# Redesigning a minibinder for the putative enoyl-CoA hydratase echA8

The starting design was a 69-residue minibinder directed at echA8, a putative enoyl-CoA hydratase from Burkholderiales.

Target sequence: MSGSLHFARDPADPRIGVLTLSNAGKLNAIGVAMWRELGTLAATLDALQPTLHAVIVRGEGGDFAAGADIAEFPAHRFSTQALRDYHERLVAPALHALLATDVPLVAQIEGGCIGGGLEIAACCDLRIARRGARFGIPIAHLGFRWRPTNLRWC

Starting binder: MVELELGDFAEVVRRLAEALAQGQAVLVIWDDPEDALREAIRVARRILEYFAERGLPLVPFKPPRRRRR

Here is the predicted structure of the unmutated complex.
Amino acid sequence: MSGSLHFARDPADPRIGVLTLSNAGKLNAIGVAMWRELGTLAATLDALQPTLHAVIVRGEGGDFAAGADIAEFPAHRFSTQALRDYHERLVAPALHALLATDVPLVAQIEGGCIGGGLEIAACCDLRIARRGARFGIPIAHLGFRWRPTNLRWC
Amino acid sequence: MVELELGDFAEVVRRLAEALAQGQAVLVIWDDPEDALREAIRVARRILEYFAERGLPLVPFKPPRRRRR
Repeated sequence: MSGSLHFARDPADPRIGVLTLSNAGKLNAIGVAMWRELGTLAATLDALQPTLHAVIVRGEGGDFAAGADIAEFPAHRFSTQALRDYHERLVAPALHALLATDVPLVAQIEGGCIGGGLEIAACCDLRIARRGARFGIPIAHLGFRWRPTNLRWC
Repeated sequence: MVELELGDFAEVVRRLAEALAQGQAVLVIWDDPEDALREAIRVARRILEYFAERGLPLVPFKPPRRRRR
């Protein structure tokens, strides 16, 4: 199954939206279609105010997003320029849309939060992680400190 | 980045909201929640309430620096 996003209001509190990252069997790796859906969805969130108060971003099945996105590996044999163009045309617009929304975004993180997953979580306003969660570098399981010279907004 | 561990829930929410208001990147570590989604929703609601009490309803939790376009 290729990856997908699912967005729905929480039935117990519909002021909260839940955005689920899903790519079963691939640790929710973020594929091309998922990046496009994310950009489209994030761009629509402001229009859902004032009834939408916040969105929880989470992964299906015990990980946030930890799988290898096929477009993230050199195995596609893209030149460095082609890979940069892919990121600029597809990934960055999705991340910018997440940064641009006025709707609060809360990453609910369990398991792995690596690569594209880390990028998405970093663009959320708040990150809540289960103890033992793994981030894209080894020291990330203790969290990051905000240091303007060492940490960039996506 | 501010790292917070949940203990006294009300105190954690207050400190989390203050860090967010100061534009700090925040990571909260949960120790074995029974229903992680429910807890995330509960935290989100309490932070929104904190901001609403101070006249900042539904304001994004972004750093206080000017946003880029």

The binder's second strand paired with the target's strand from Arg127 through Arg131. Its second helix lay across target Ile16, Val18 and Ile56, flanked by salt bridges to Asp10 and Asp13, while a later loop reached target Asp125.

All structures and binding outcomes here were computed, not measured. Each round changed the incumbent, the best design so far, and its changes were kept only if the variant took over that role.

## The paired strand and neighboring loops

Round 1 modified the binder through L27Q and D31E, and its predicted affinity fell. Binder Leu27 had rested against target Arg127, and binder Asp31 had formed a salt bridge with target Arg131. The variant could not be placed reliably. A polar amide may have suited position 27 poorly, but the longer acid at 31 could also have been responsible.

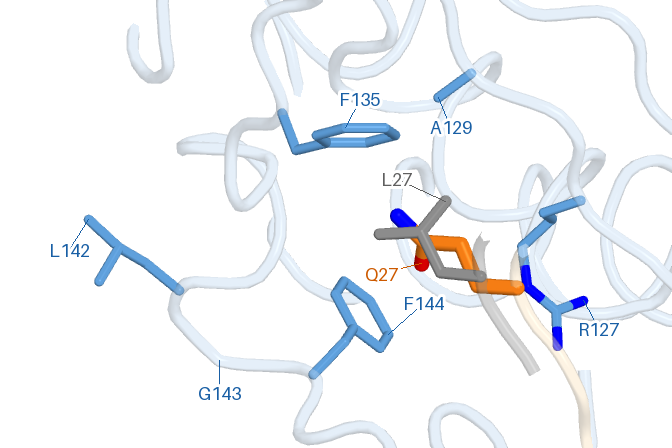
L27Q near target Arg127, Ala129 and Phe135, with the old side chain gray, the new one orange and target residues blue. These views use one predicted model apiece and draw its polar contacts as dashes; some don't hold up in repeat predictions, and the text doesn't count them.

Next to the incumbent, round 2's A36G and K62R variant was predicted to bind better. Binder Gly36 only grazed target Gln108, where alanine had packed. Binder Arg62 gave up lysine's contact with target Leu99 but kept the Asp125 salt bridge and added a hydrogen bond to the Thr101 backbone. Arginine's branched tip can serve several acceptors at once, a plausible source of the gain. Both changes were kept.

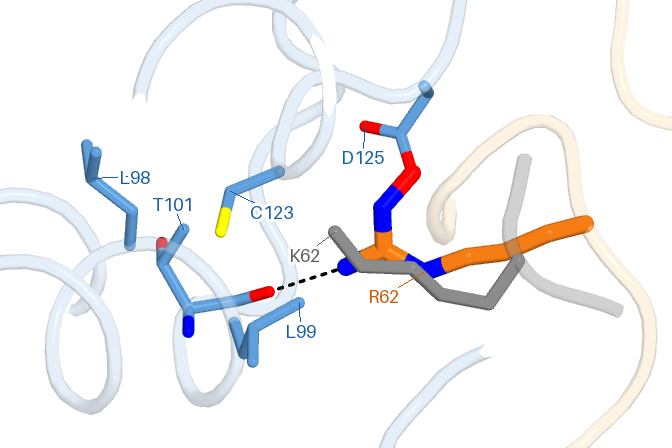
K62R beside target Leu99, Thr101 and Asp125.

In round 3, D31Q, P33D and R62H left a far weaker predicted binder, with no dependable pose. Neutral Gln31 could not reproduce the salt bridge to target Arg131, and short, mostly uncharged His62 was a poor substitute beside target Asp125. Those losses probably mattered, though replacing binder Pro33, which only brushed target Arg130, may also have loosened its loop.

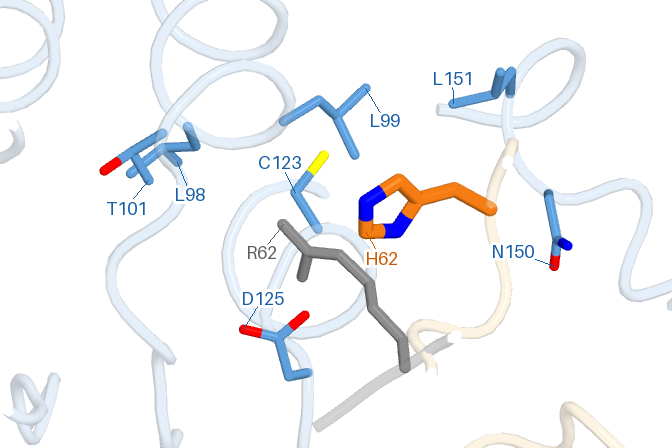
R62H laid onto the earlier design's pose, near target Thr101 and Asp125.

## The face under the second helix

Placed in the incumbent in round 4, I41L and L48I shifted predicted binding unfavorably. Binder Leu41 met the same target residues as isoleucine had: Asp10, Ile16 and Ile56. Binder Ile48 kept target His53 and added Ile16, which binder Arg45 stopped touching. This reshuffling did not clearly explain the decline.

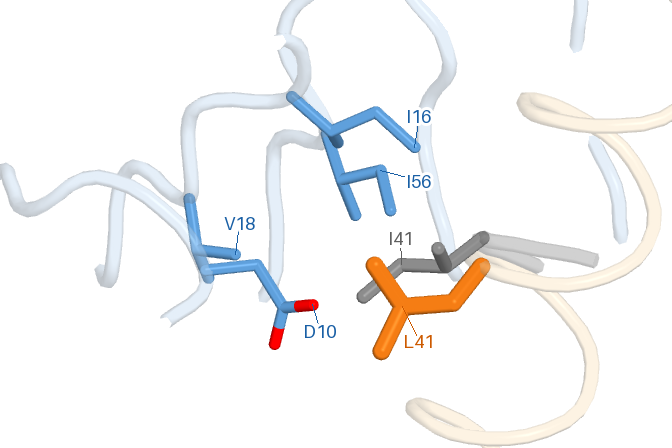
I41L among target Asp10, Ile16, Val18 and Ile56.

In a word, the prediction for round 5's I41A, L48V and V59H was neutral. Binder Ala41 retained only target Ile16, and Val48 traded target His53 for Pro104. Binder His59 left target Asp102, packed against Asp125 and hydrogen-bonded to the backbone of Ala122 and Cys124. New bonds may have offset lost packing, and the incumbent stayed.

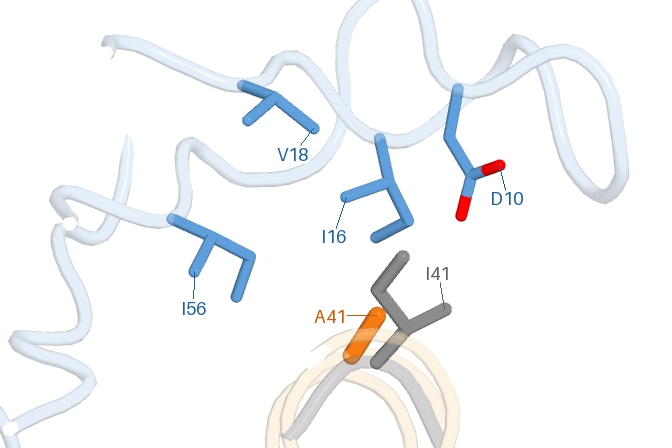
I41A facing target Asp10, Ile16 and Ile56.

Round 6 introduced L37P and L58M, and predicted affinity dropped steeply. Binder Leu37 had covered target Val18, Ile56 and Arg58, whereas binder Leu58 had hardly reached Pro104. No trustworthy pose emerged. Proline was the likelier cause, since it offers less nonpolar reach and can disrupt a helix.

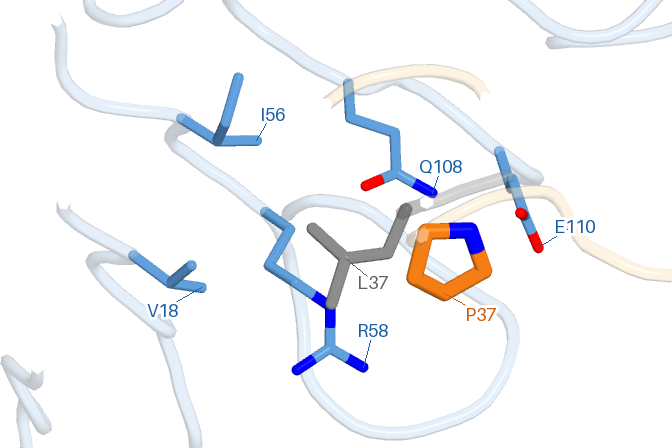
L37P near target Val18, Ile56 and Arg58.

Compared with the incumbent, round 7's A25Q and V43L variant bound better in the model. Binder Gln25, like the alanine before it, made only glancing contact around target Arg127. Binder Leu43 packed against target Leu126, where valine had met Ile128, and binder Leu16 also settled onto Leu126. Leucine's extra reach and preference for helices may have helped on this nonpolar patch. Both changes were carried forward.

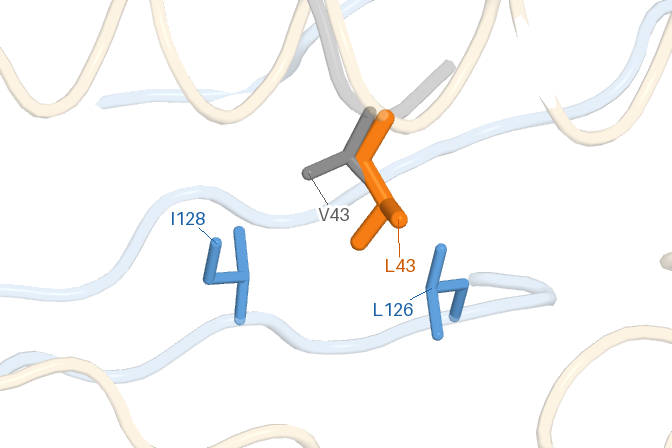
V43L beside target Leu126 and Ile128.

## The binder's two strands

Round 8's E3I, L37A and R65K made for a much weaker predicted binder. Binder Glu3 had by then come to touch target Pro148 and hydrogen-bond with Thr149 and Asn150. Isoleucine, lacking a polar tip, held no lasting contact. Binder Ala37 lost leucine's packing on target Val18 and Ile56, and Lys65 exchanged a salt bridge with target Asp102 for contact with Leu99. Any of these losses could have contributed.

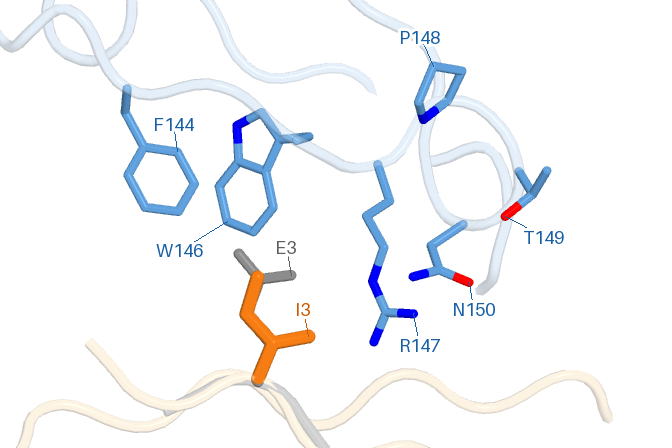
E3I near target Pro148, Thr149 and Asn150.

Added to the incumbent in round 9, W30S, R65K and R66K shifted predicted binding very favorably. Binder Trp30 had pressed against target Ile128, Ala129 and Arg130. Serine packed only on Ile128 but preserved the backbone hydrogen bonds to Ala129 and Arg131, while binder Glu39 gained contact with Ile128. Lys65 lost the bridge to target Asp102, and position 66 stayed unengaged.

The contacts alone did not explain so large a gain, though tryptophan may have crowded the strand pairing. R65K's presence here also suggested it had not been the main trouble in round 8. All three changes were kept.

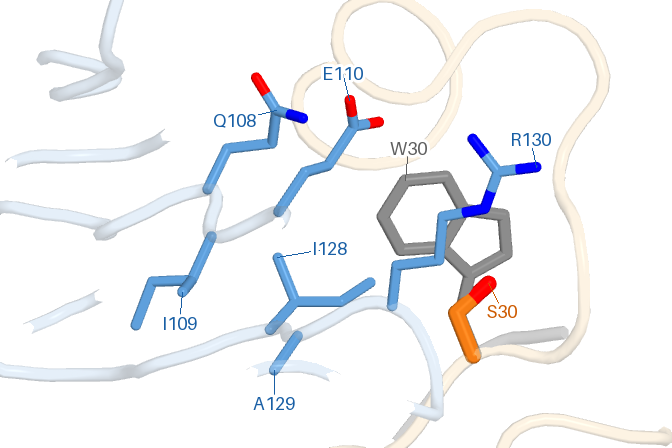
W30S beside target Ile128, Ala129 and Arg130.

For round 10's V26E and L27E, the predicted verdict was far worse. Binder Val26 had packed on target Leu126 and paired with the Arg127 backbone, while Leu27 lay against Arg127. The variant found no credible placement. Despite the nearby arginine, this stretch seemed to need nonpolar side chains, consistent with round 1.

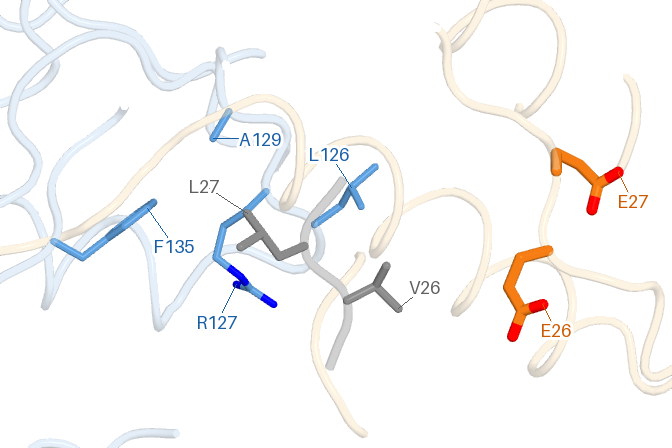
L27E and V26E laid onto the earlier design's pose, near target Leu126, Arg127 and Phe135.

Through L27M, V28I and A44L in round 11, the binder's predicted affinity rose. Binder Met27 reached beyond target Arg127 to Ala129, Phe135, Trp146 and Leu151. Ile28 kept its backbone pairing and its contact with target Ile128, and added Leu126. Binder Leu44 packed among target Ile16, Ala54, Ile56 and Val106, a patch alanine had scarcely reached. Each change plausibly buried more nonpolar surface, but none was tested alone. The variant became the incumbent.

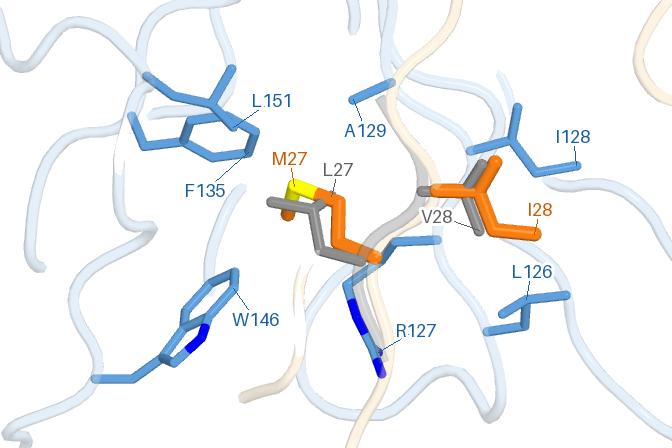
L27M and V28I among target Leu126, Ile128, Phe135, Trp146 and Leu151.

## The polar rim and its surroundings

Against that incumbent, round 12's L37A, R38F and R69L variant was predicted to bind far worse. The pose shifted: binder Ala37 met target Ile56 and Gln108 but lost Val18 and Arg58. Binder Phe38 packed on target Asp10, Ile16 and Ile56, giving up arginine's salt bridge to Asp10, and Leu69 stayed unengaged. Binder Asp32 also lost its bridge to target Arg130. The new aromatic packing apparently could not compensate.

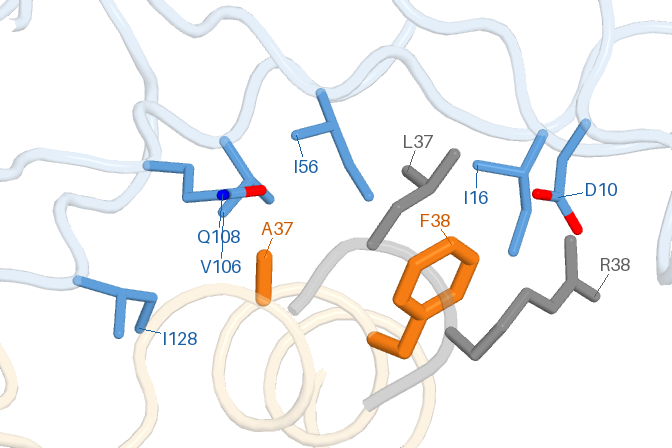
L37A and R38F near target Asp10, Ile16 and Ile56, with the old binder laid onto the new pose.

In round 13, R38F and R69L without the change at 37 left a far weaker predicted binder. Phe38 held no stable target contact, Leu69 touched target His96, and binder Asp32 again lost target Arg130. Because Arg69 had made no steady contact, removing the salt bridge from binder Arg38 to target Asp10 was the more likely cause.

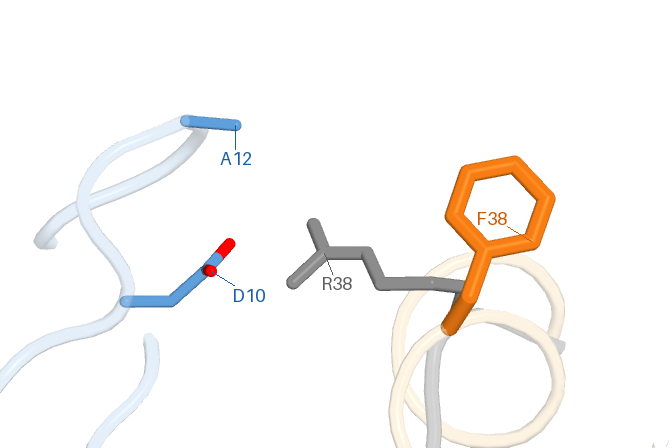
R38F near target Asp10 and Ala12.

Put into the incumbent in round 14, E3I, L37A and R38F moved predicted binding sharply downward. Binder Ile3 touched target Pro148 but lost the hydrogen bond to Thr149. Ala37 and Phe38 repacked as in round 12, the pose shifted again, and binder Ser30 lost its backbone bond to target Arg131. Phenylalanine may have moved into the space leucine vacated, pulling the binder out of position.

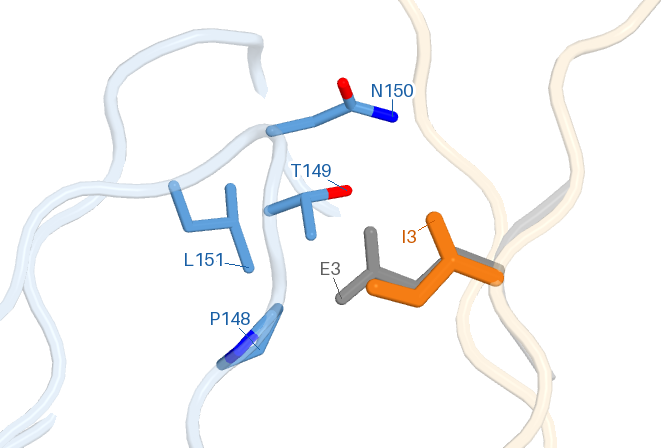
E3I beside target Pro148, Thr149 and Leu151.

Summed up, round 15's E3D, L20H and R45K were predicted to be much worse. Binder Asp3 lost glutamate's hold on target Pro148 and Thr149, perhaps because it was too short. Binder His20 lost leucine's faint contact with target Asp125. Lys45 kept the salt bridge to target Asp13 but not the hydrogen bond to His53, and binder Met27 lost target Trp146 and Leu151. Conserving charge at positions 3 and 45 did not conserve their contacts.

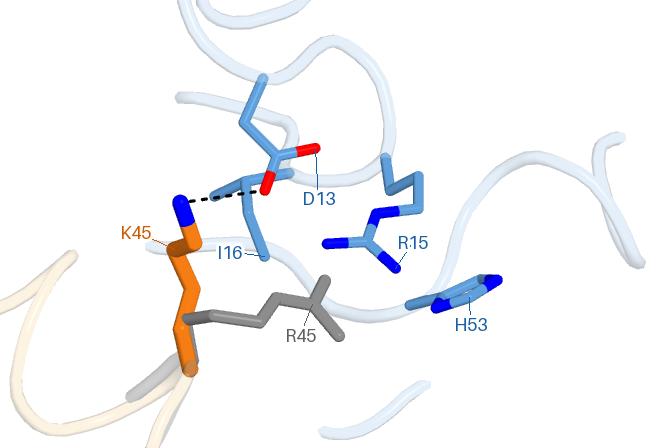
R45K among target Asp13, Arg15, Ile16 and His53.

Round 16 altered the binder through L20Y and R68L, and predicted affinity fell. Binder Tyr20 hydrogen-bonded to the backbone of target Asp125, which leucine had only skimmed, and previously unengaged position 68 now met target Leu95 and His96. However, binder Asp32 lost its bridge to target Arg130, and Arg62 lost its bond to the target Leu99 backbone. These losses may have outweighed the additions.

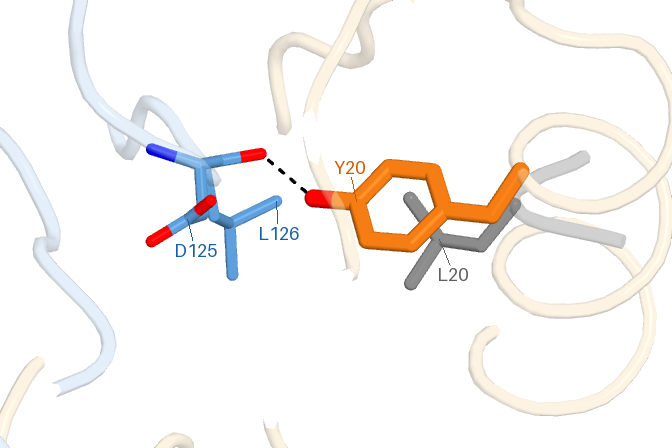
L20Y beside target Asp125 and Leu126.

## The interface as a whole

The best design came from round 11 and carried A25Q, L27M, V28I, W30S, A36G, V43L, A44L, K62R, R65K and R66K. It was predicted to bind far better than the start, with a confidently modeled interface.

Final binder: MVELELGDFAEVVRRLAEALAQGQQVMIISDDPEDGLREAIRLLRRILEYFAERGLPLVPFRPPKKRRR

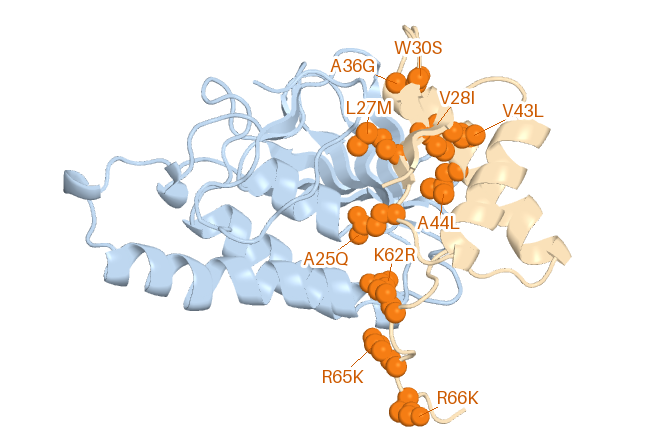
The final complex, with the target pale blue, the binder pale orange and side chains that differ from the start as orange spheres.

Because changes came in groups, preferences at single positions remained inferences. The predictions favored a binder strand paired with target Arg127 through Arg131, with nonpolar Val26, Met27 and Ile28 and a small residue at 30. On the binder's helix, they favored leucines at 37, 43 and 44 to cover the target's nonpolar face around Ile16, Val18, Ile56 and Ile128.

Around that core, they favored binder arginines at 38, 45 and 62 facing target Asp10, Asp13 and Asp125, aspartates at 31 and 32 facing target Arg131 and Arg130, and Glu3 reaching target Thr149. They disfavored polar side chains at binder 26 and 27, alanine or proline at 37, and trading established salt bridges for new packing.